# Mutating a nanobody against a Caballeronia cupin

The target was a cupin from Caballeronia, possibly a single domain of the protein.

Target sequence: MVKLFRLSLRLMLSGVLLGSITPNQASAQDAAVAAPKAEQKVLLDNDKVRVVDNRFEPGTELENASRGYRVARALKGGTLIRIYANGKKETIEWKTGEVKYLEPSDPFKLRNVGKTEVVVYVVNLK

Starting nanobody, numbered sequentially rather than by an antibody scheme: QVQLVESGGGLVQAGGSLRLSCAASGRTFSNFNMGWFRQAPGKEREFVAVVRAFGGRTDYAHSVKGRFTISRDNAKNTVYLQMNSLKPEDTAVYYCAVGGYRFTPDRVLYWGQGTQVTVSS

The two are predicted to dock like this:
Amino acid sequence: MVKLFRLSLRLMLSGVLLGSITPNQASAQDAAVAAPKAEQKVLLDNDKVRVVDNRFEPGTELENASRGYRVARALKGGTLIRIYANGKKETIEWKTGEVKYLEPSDPFKLRNVGKTEVVVYVVNLK
Amino acid sequence: QVQLVESGGGLVQAGGSLRLSCAASGRTFSNFNMGWFRQAPGKEREFVAVVRAFGGRTDYAHSVKGRFTISRDNAKNTVYLQMNSLKPEDTAVYYCAVGGYRFTPDRVLYWGQGTQVTVSS
């Protein structure tokens, strides 16, 4: 009988070591507090306007940015939150097809906290 | 870590010119407003100029309008202030700033360390 319980022991040690590193790699995403990124597509950018589609899968986030005057329409409605640098949060509800005129605000991140994709078409006025 | 590093300050005679630069690092700022404030000894920090995101408008303090020109180069993550026809009253520490639409000292997100500009008569 080969008394290499070392095979079982090595598997346990390898599993423990890999498990420790692996949870740290999985926890690295959690530890970095990094939400997955929403997609922004620039449709038009000239000297008068910048037009974008913002596409938010559930749980995704657009990064912090300056917010000036803009007109927006929800192509697919849902619930977003604004997250300001000071940690303040505001809930923004969008009905599909709804149009809003948005005034300037302090910069914020924008996260989809709903269960479905949100798509917002935005005309940023220059 | 975000850093804003000013350069181009110095001593200049009245009527002279200087060009300030502010190189930003740690992230890109093409989607933010960038600008300049200044602070003379014993005074509060005051707005000088701002250039808005995405090729947006520029604004100036009344006291510098027509003499100072702000510009930015998003590829270099850098904002510039061309200062012409300098006056002794322009003597101050000049601070680079990054912020949102309302460009006031209490709403600035990131400050540079400042660069001294001294205008002698």

All complexes described here were computer models, and the binding outcomes were predicted from them, not measured.

## Serine in place of Asn31

The first variant put serine in place of the nanobody's Asn31, in CDR1. The asparagine had hydrogen-bonded to the backbone of target Asn64, rested against Ala65 and shared a backbone-to-backbone hydrogen bond with Ser66. Predicted affinity fell, and the starting design remained the baseline. The variant could not be placed reliably on the target. Serine may have been too short to reach the Asn64 backbone.

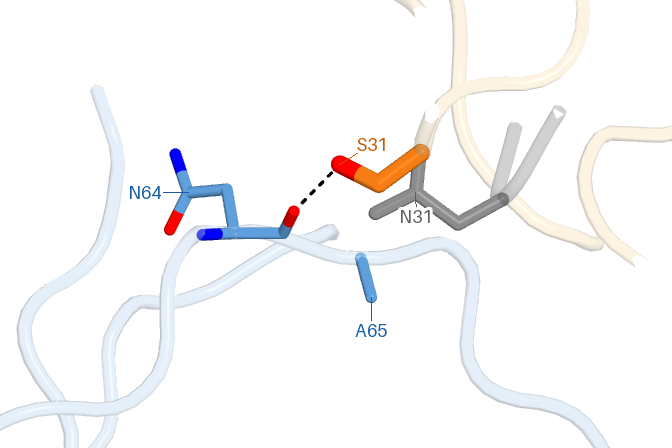
Serine in place of Asn31 near target Asn64 and Ala65, with the old side chain gray, the new one orange and target residues blue. In every panel, a dashed line is a polar contact in that particular model; the text counts only contacts that most of the models share.

## Aspartate in place of Asn33

Asn33, also in CDR1, had donated or accepted a hydrogen bond with target Ser66. Aspartate in its place was predicted to be harmless but no improvement, so the baseline stood. The similarly shaped aspartate kept that bond, which probably explained the tie, while nanobody Tyr101 picked up a contact with target Arg67.

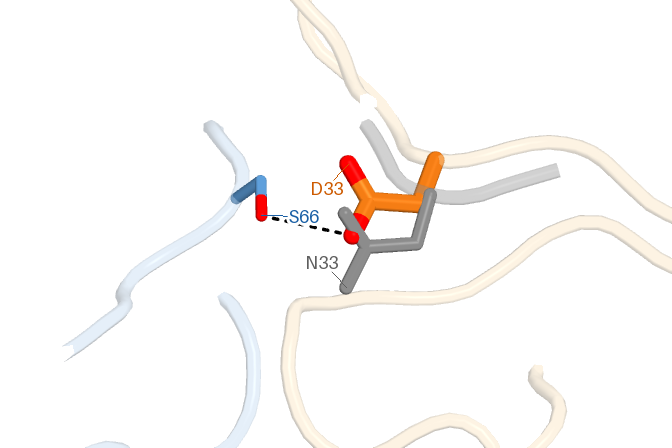
Aspartate in place of Asn33, with target Ser66.

## Histidine in place of Asn31

Histidine was tried in place of Asn31, the partner of target Asn64, Ala65 and Ser66. The mutation was predicted to be harmful and was dropped. No dependable binding geometry emerged. Histidine can form hydrogen bonds, but its ring may have fitted this loop less well than a compact amide.

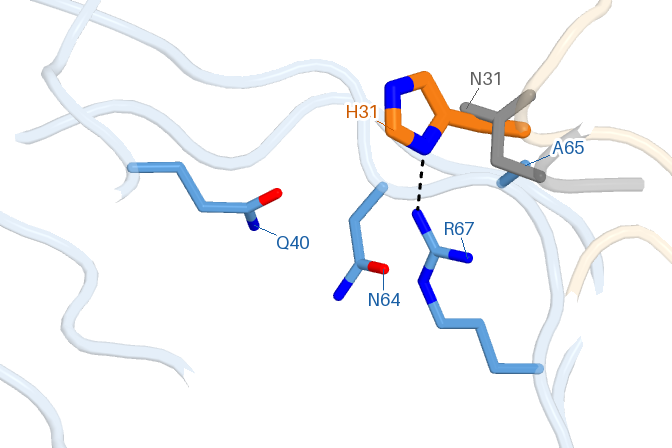
Histidine in place of Asn31, with target Gln40, Asn64, Ala65 and Arg67.

## Phenylalanine in place of Leu109

In CDR3, Leu109 had lain against target Pro107. With phenylalanine in its place, predicted affinity fell sharply, and leucine was kept. The modeled arrangement was uncertain. Both side chains are hydrophobic, so the larger, flatter shape of the ring was the likelier problem.

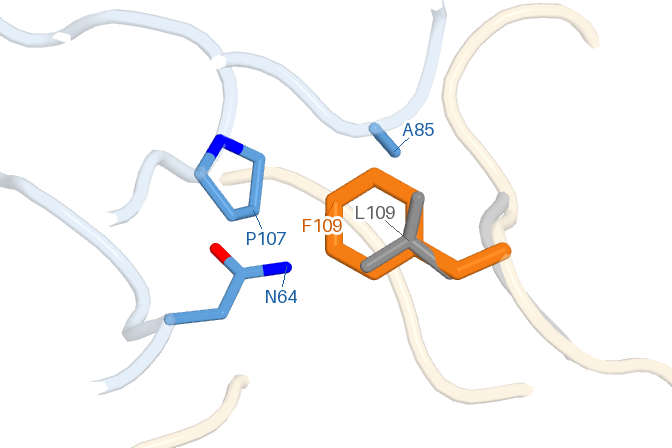
Phenylalanine in place of Leu109, overlaid on the baseline pose, with target Asn64, Ala85 and Pro107.

## Glutamine in place of Gly99 and leucine in place of Gly100

This variant put glutamine in place of Gly99 and leucine in place of Gly100, two CDR3 residues that had only grazed target Ser66 and Pro107. The pair was predicted to be very harmful and was discarded. It yielded no trustworthy complex. The glycines may have allowed a close approach or a particular backbone turn, though the two mutations could not be judged separately.

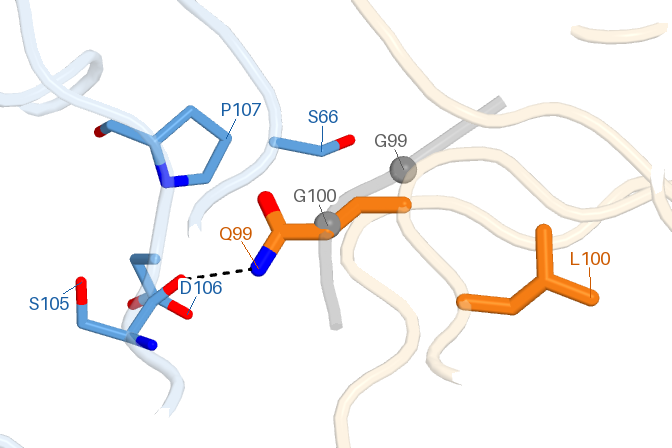
Glutamine in place of Gly99 and leucine in place of Gly100, with target Ser66, Ser105, Asp106 and Pro107.

## Lysine in place of Arg107

The nanobody's Arg107, in CDR3, had formed a salt bridge with target Asp106. Lysine in its place lowered predicted affinity, leaving the baseline unchanged. The variant's position on the target was unclear. Keeping the positive charge was apparently not enough, and the contacts did not explain why.

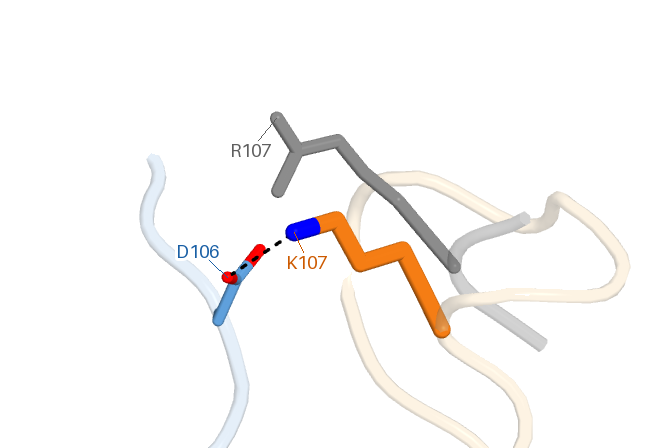
Lysine in place of Arg107, with target Asp106.

## Aspartate in place of Asn31 and asparagine in place of Arg57

Aspartate in place of Asn31 was combined with asparagine in place of Arg57. Asn31 had held the target's Asn64–Ser66 stretch, and Arg57, in CDR2, had leaned on target Lys126. Predicted affinity fell steeply, and neither mutation was kept. Without a reliable complex, the cause stayed open. Aspartate lacks the amide's hydrogen-bond donor, and asparagine has less reach than arginine, so either could have contributed.

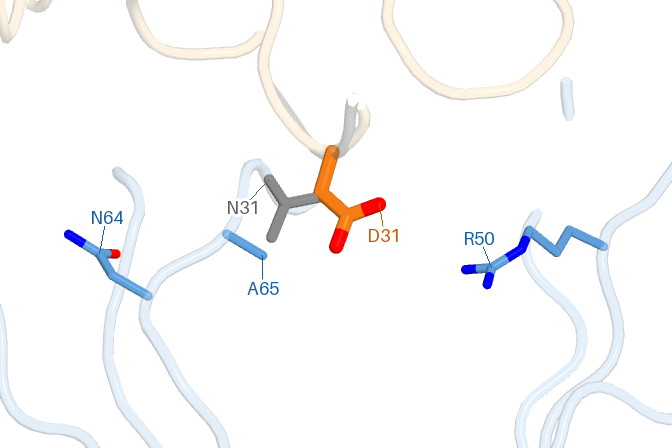
Aspartate in place of Asn31, overlaid on the baseline pose, with target Arg50, Asn64 and Ala65.

## Threonine in place of Asn31 and tyrosine in place of Phe54

Threonine in place of Asn31, the contact for target Asn64 to Ser66, came with tyrosine in place of Phe54. That CDR2 ring had rested on target Arg50, while its backbone hydrogen-bonded to Lys126. The combination was predicted to be strongly harmful and was set aside. Its docking was uncertain. Earlier losses at position 31 made threonine a suspect, but this variant did not isolate it.

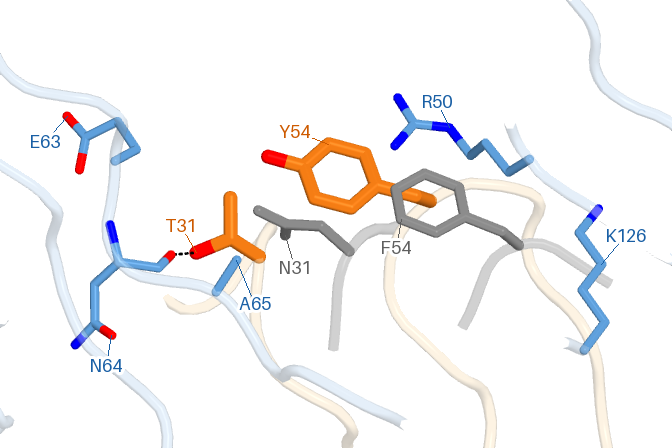
Threonine in place of Asn31 and tyrosine in place of Phe54, with target Arg50, Glu63, Asn64, Ala65 and Lys126.

## Threonine in place of Phe32

Phe32 in CDR1 had touched target Asn64, Ala65 and Pro107, spanning two loops. Threonine in its place brought a large fall in predicted affinity, so the baseline held. No convincing placement was found. A small polar side chain probably could not cover the surface that the ring had bridged.

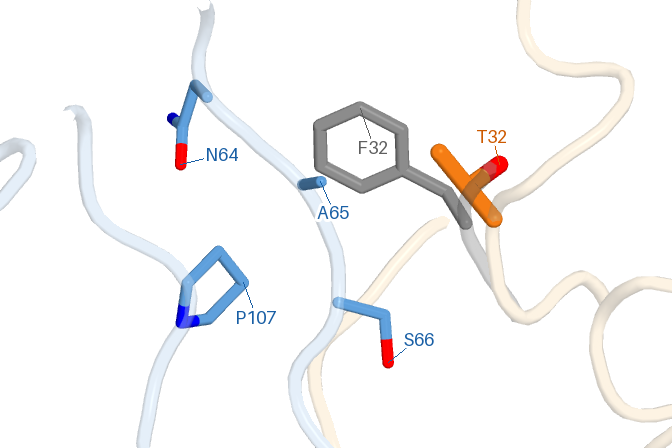
Threonine in place of Phe32, overlaid on the baseline pose, with target Asn64, Ala65, Ser66 and Pro107.

## Serine in place of Asn31 and asparagine in place of Phe54

Serine in place of Asn31 was paired with asparagine in place of Phe54. The old residues had engaged target Asn64 to Ser66, and Arg50 and Lys126, respectively. Predicted affinity fell heavily, and the pair was rejected. The complex was again poorly defined. Serine alone had cost less, which suggested that losing the ring against Arg50 added to the damage.

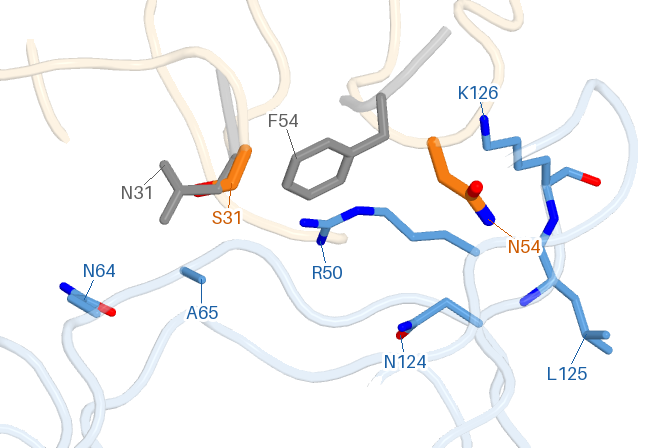
Serine in place of Asn31 and asparagine in place of Phe54, overlaid on the baseline pose, with target Arg50, Asn64, Ala65 and Lys126.

## Serine in place of Gly55 and lysine in place of Tyr101

This variant carried serine in place of Gly55 and lysine in place of Tyr101. Gly55, in CDR2, had brushed target Lys126, while Tyr101, in CDR3, had lain across Gly68, Tyr69 and Pro104. The mutations were together predicted to be very harmful and were not retained. No reliable pose resulted. Loss of the broad aromatic contact was a plausible cause, although serine could have contributed.

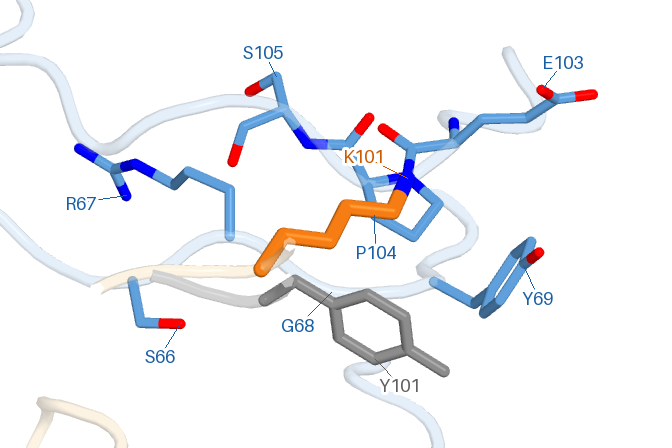
Lysine in place of Tyr101, overlaid on the baseline pose, with target residues including Gly68, Tyr69 and Pro104.

## Tyrosine in place of Phe54 and proline in place of Arg107

Tyrosine in place of Phe54 was combined with proline in place of Arg107. Phe54 had contacted target Arg50 and Lys126, and Arg107 had paired with Asp106. Predicted affinity rose, and this variant became the baseline. Tyr54 kept both of the phenylalanine's interactions. The nanobody's new proline rested against Asp106 without a salt bridge, and its Phe32 lost contact with the target's Pro107. These contacts did not explain the gain. Proline may have steadied CDR3, but the credit could not yet be divided.

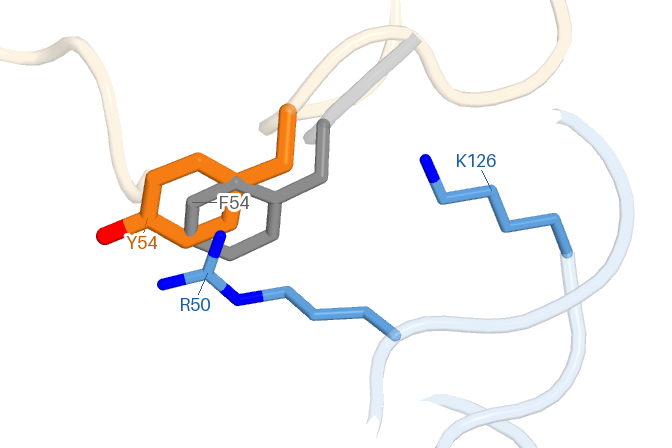
Tyrosine in place of Phe54, with target Arg50 and Lys126.

## Phenylalanine in place of Tyr54

Phenylalanine in place of Tyr54 removed the hydroxyl from the residue contacting target Arg50 and Lys126. Predicted affinity held about level, and Tyr54 stayed in the baseline. Both contacts persisted. Nanobody Asn33 traded its side-chain hydrogen bond to target Ser66 for a backbone one, and Gly99 gained a backbone bond to the same serine. Since either ring served, the previous gain probably came mainly from the proline.

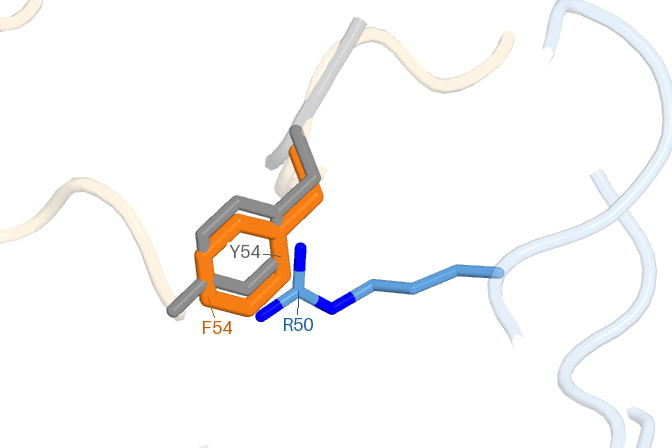
Phenylalanine in place of Tyr54, with target Arg50.

## Phenylalanine in place of Tyr54 and of Gly100

Phenylalanine was put in place of both Tyr54, beside target Arg50 and Lys126, and Gly100, which had lightly touched Ser66 and Pro107. A steep fall in predicted affinity followed, and the baseline was retained. The variant had no well-defined pose. The mutation at 54 had been neutral alone, pointing to position 100, where a bulky side chain probably crowded the interface or distorted CDR3.

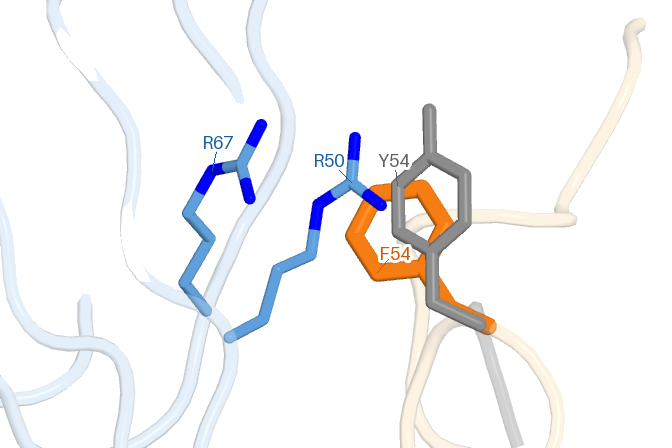
Phenylalanine in place of Tyr54, with target Arg50 and Arg67.

## Phenylalanine in place of Arg102

Arg102 in CDR3 had rested against target Pro104. Phenylalanine in its place was predicted to be helpful and was carried into the baseline. The ring kept the Pro104 contact. Nanobody Phe32 regained the target's Pro107, and Asn33 and Gly99 each formed a backbone hydrogen bond to target Ser66. An aromatic face likely suited the nonpolar proline ring better than a flexible, charged side chain had.

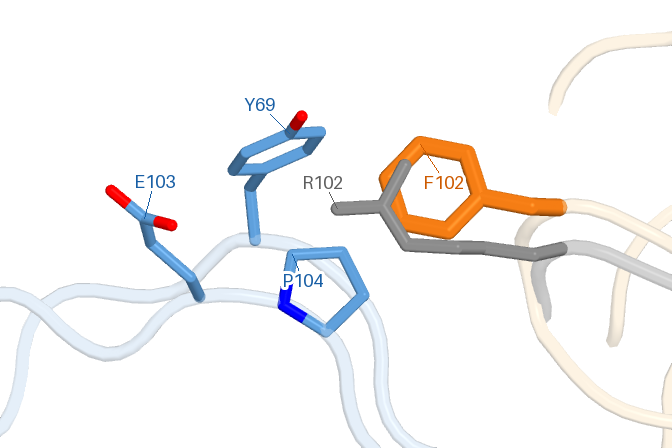
Phenylalanine in place of Arg102, with target Tyr69, Glu103 and Pro104.

## Alanine in place of Asn33

Alanine was tried in place of Asn33, whose backbone was then hydrogen-bonded to target Ser66. Predicted affinity rose, making this the new baseline. Ala33 made only marginal contact with Ser66. Nanobody Phe32 now touched that serine, and Tyr101 gained a backbone hydrogen bond to it as Gly99 lost one. The smaller side chain may have let its neighbors settle around Ser66, an opportunity that the asparagine-sized aspartate would not have offered.

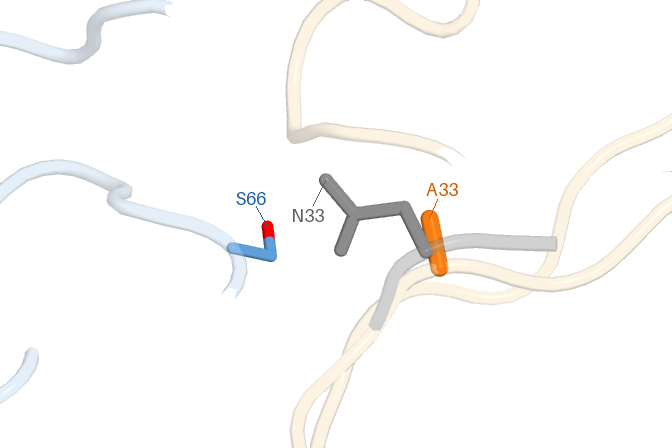
Alanine in place of Asn33, with target Ser66.

## Valine in place of Tyr101

Tyr101 had covered target Gly68, Tyr69 and Pro104 and made a backbone hydrogen bond to Ser66. Valine in its place was predicted to be severely harmful, and tyrosine was kept. The modeled complex was unreliable. A short, branched side chain probably could not span both target loops.

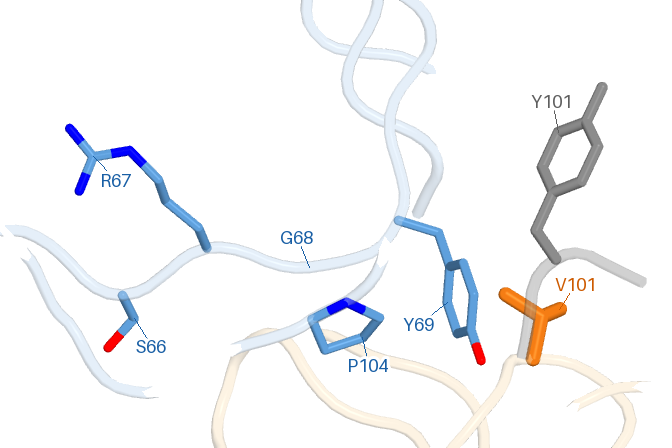
Valine in place of Tyr101, with target Ser66, Arg67, Gly68, Tyr69 and Pro104.

## Methionine in place of Tyr101

Methionine in place of Tyr101 put a long, flexible side chain at the position contacting target Ser66, Gly68, Tyr69 and Pro104. Predicted affinity fell sharply, and the baseline did not change. The binding arrangement could not be established. Taken with valine and, less directly, lysine, this suggested a need for tyrosine's flat ring, and possibly its hydroxyl, beyond length or hydrophobicity.

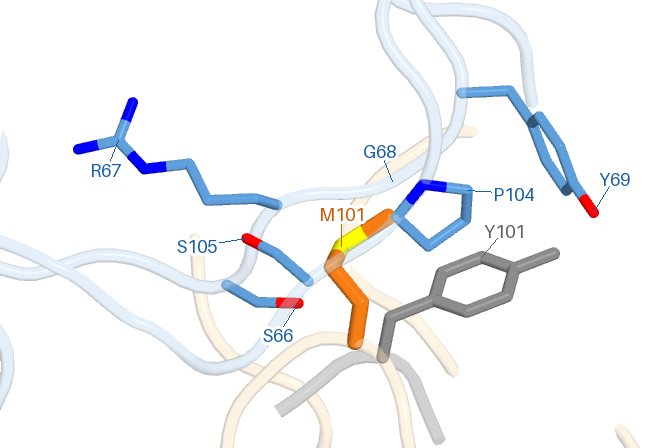
Methionine in place of Tyr101, overlaid on the baseline pose, with target residues including Ser66, Gly68, Tyr69 and Pro104.

## The final design and what the target favored

The best design carried alanine in place of Asn33, tyrosine in place of Phe54, phenylalanine in place of Arg102 and proline in place of Arg107. Its predicted affinity was far above that of the start, and its interface was modeled with confidence.

Final sequence: QVQLVESGGGLVQAGGSLRLSCAASGRTFSNFAMGWFRQAPGKEREFVAVVRAYGGRTDYAHSVKGRFTISRDNAKNTVYLQMNSLKPEDTAVYYCAVGGYFFTPDPVLYWGQGTQVTVSS

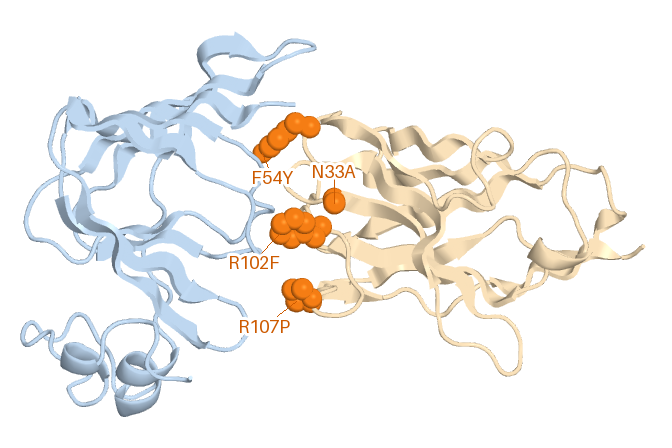
The final complex, with the target pale blue, the nanobody pale orange and side chains that differ from the start shown as orange spheres.

The predictions favored a nanobody that gripped two target loops, Asn64–Tyr69 and Pro104–Pro107. Asn31 supplied hydrogen bonds to the first, while the rings of Phe32 and Tyr101 bridged both. Phe102 added an aromatic contact with target Pro104 and Ser105. Position 54 accepted either phenylalanine or tyrosine against target Arg50, with a backbone bond to Lys126, and in the final model Tyr54 also hydrogen-bonded to Arg50.

Elsewhere the models preferred compact residues: alanine at 33, glycine at 100 and, less certainly, at 99, and proline at 107, where a salt bridge to target Asp106 was dispensable. They argued against replacing Asn31, removing the rings at 32, 54 or 101, using lysine at 107, and adding bulk at Gly100 or Leu109.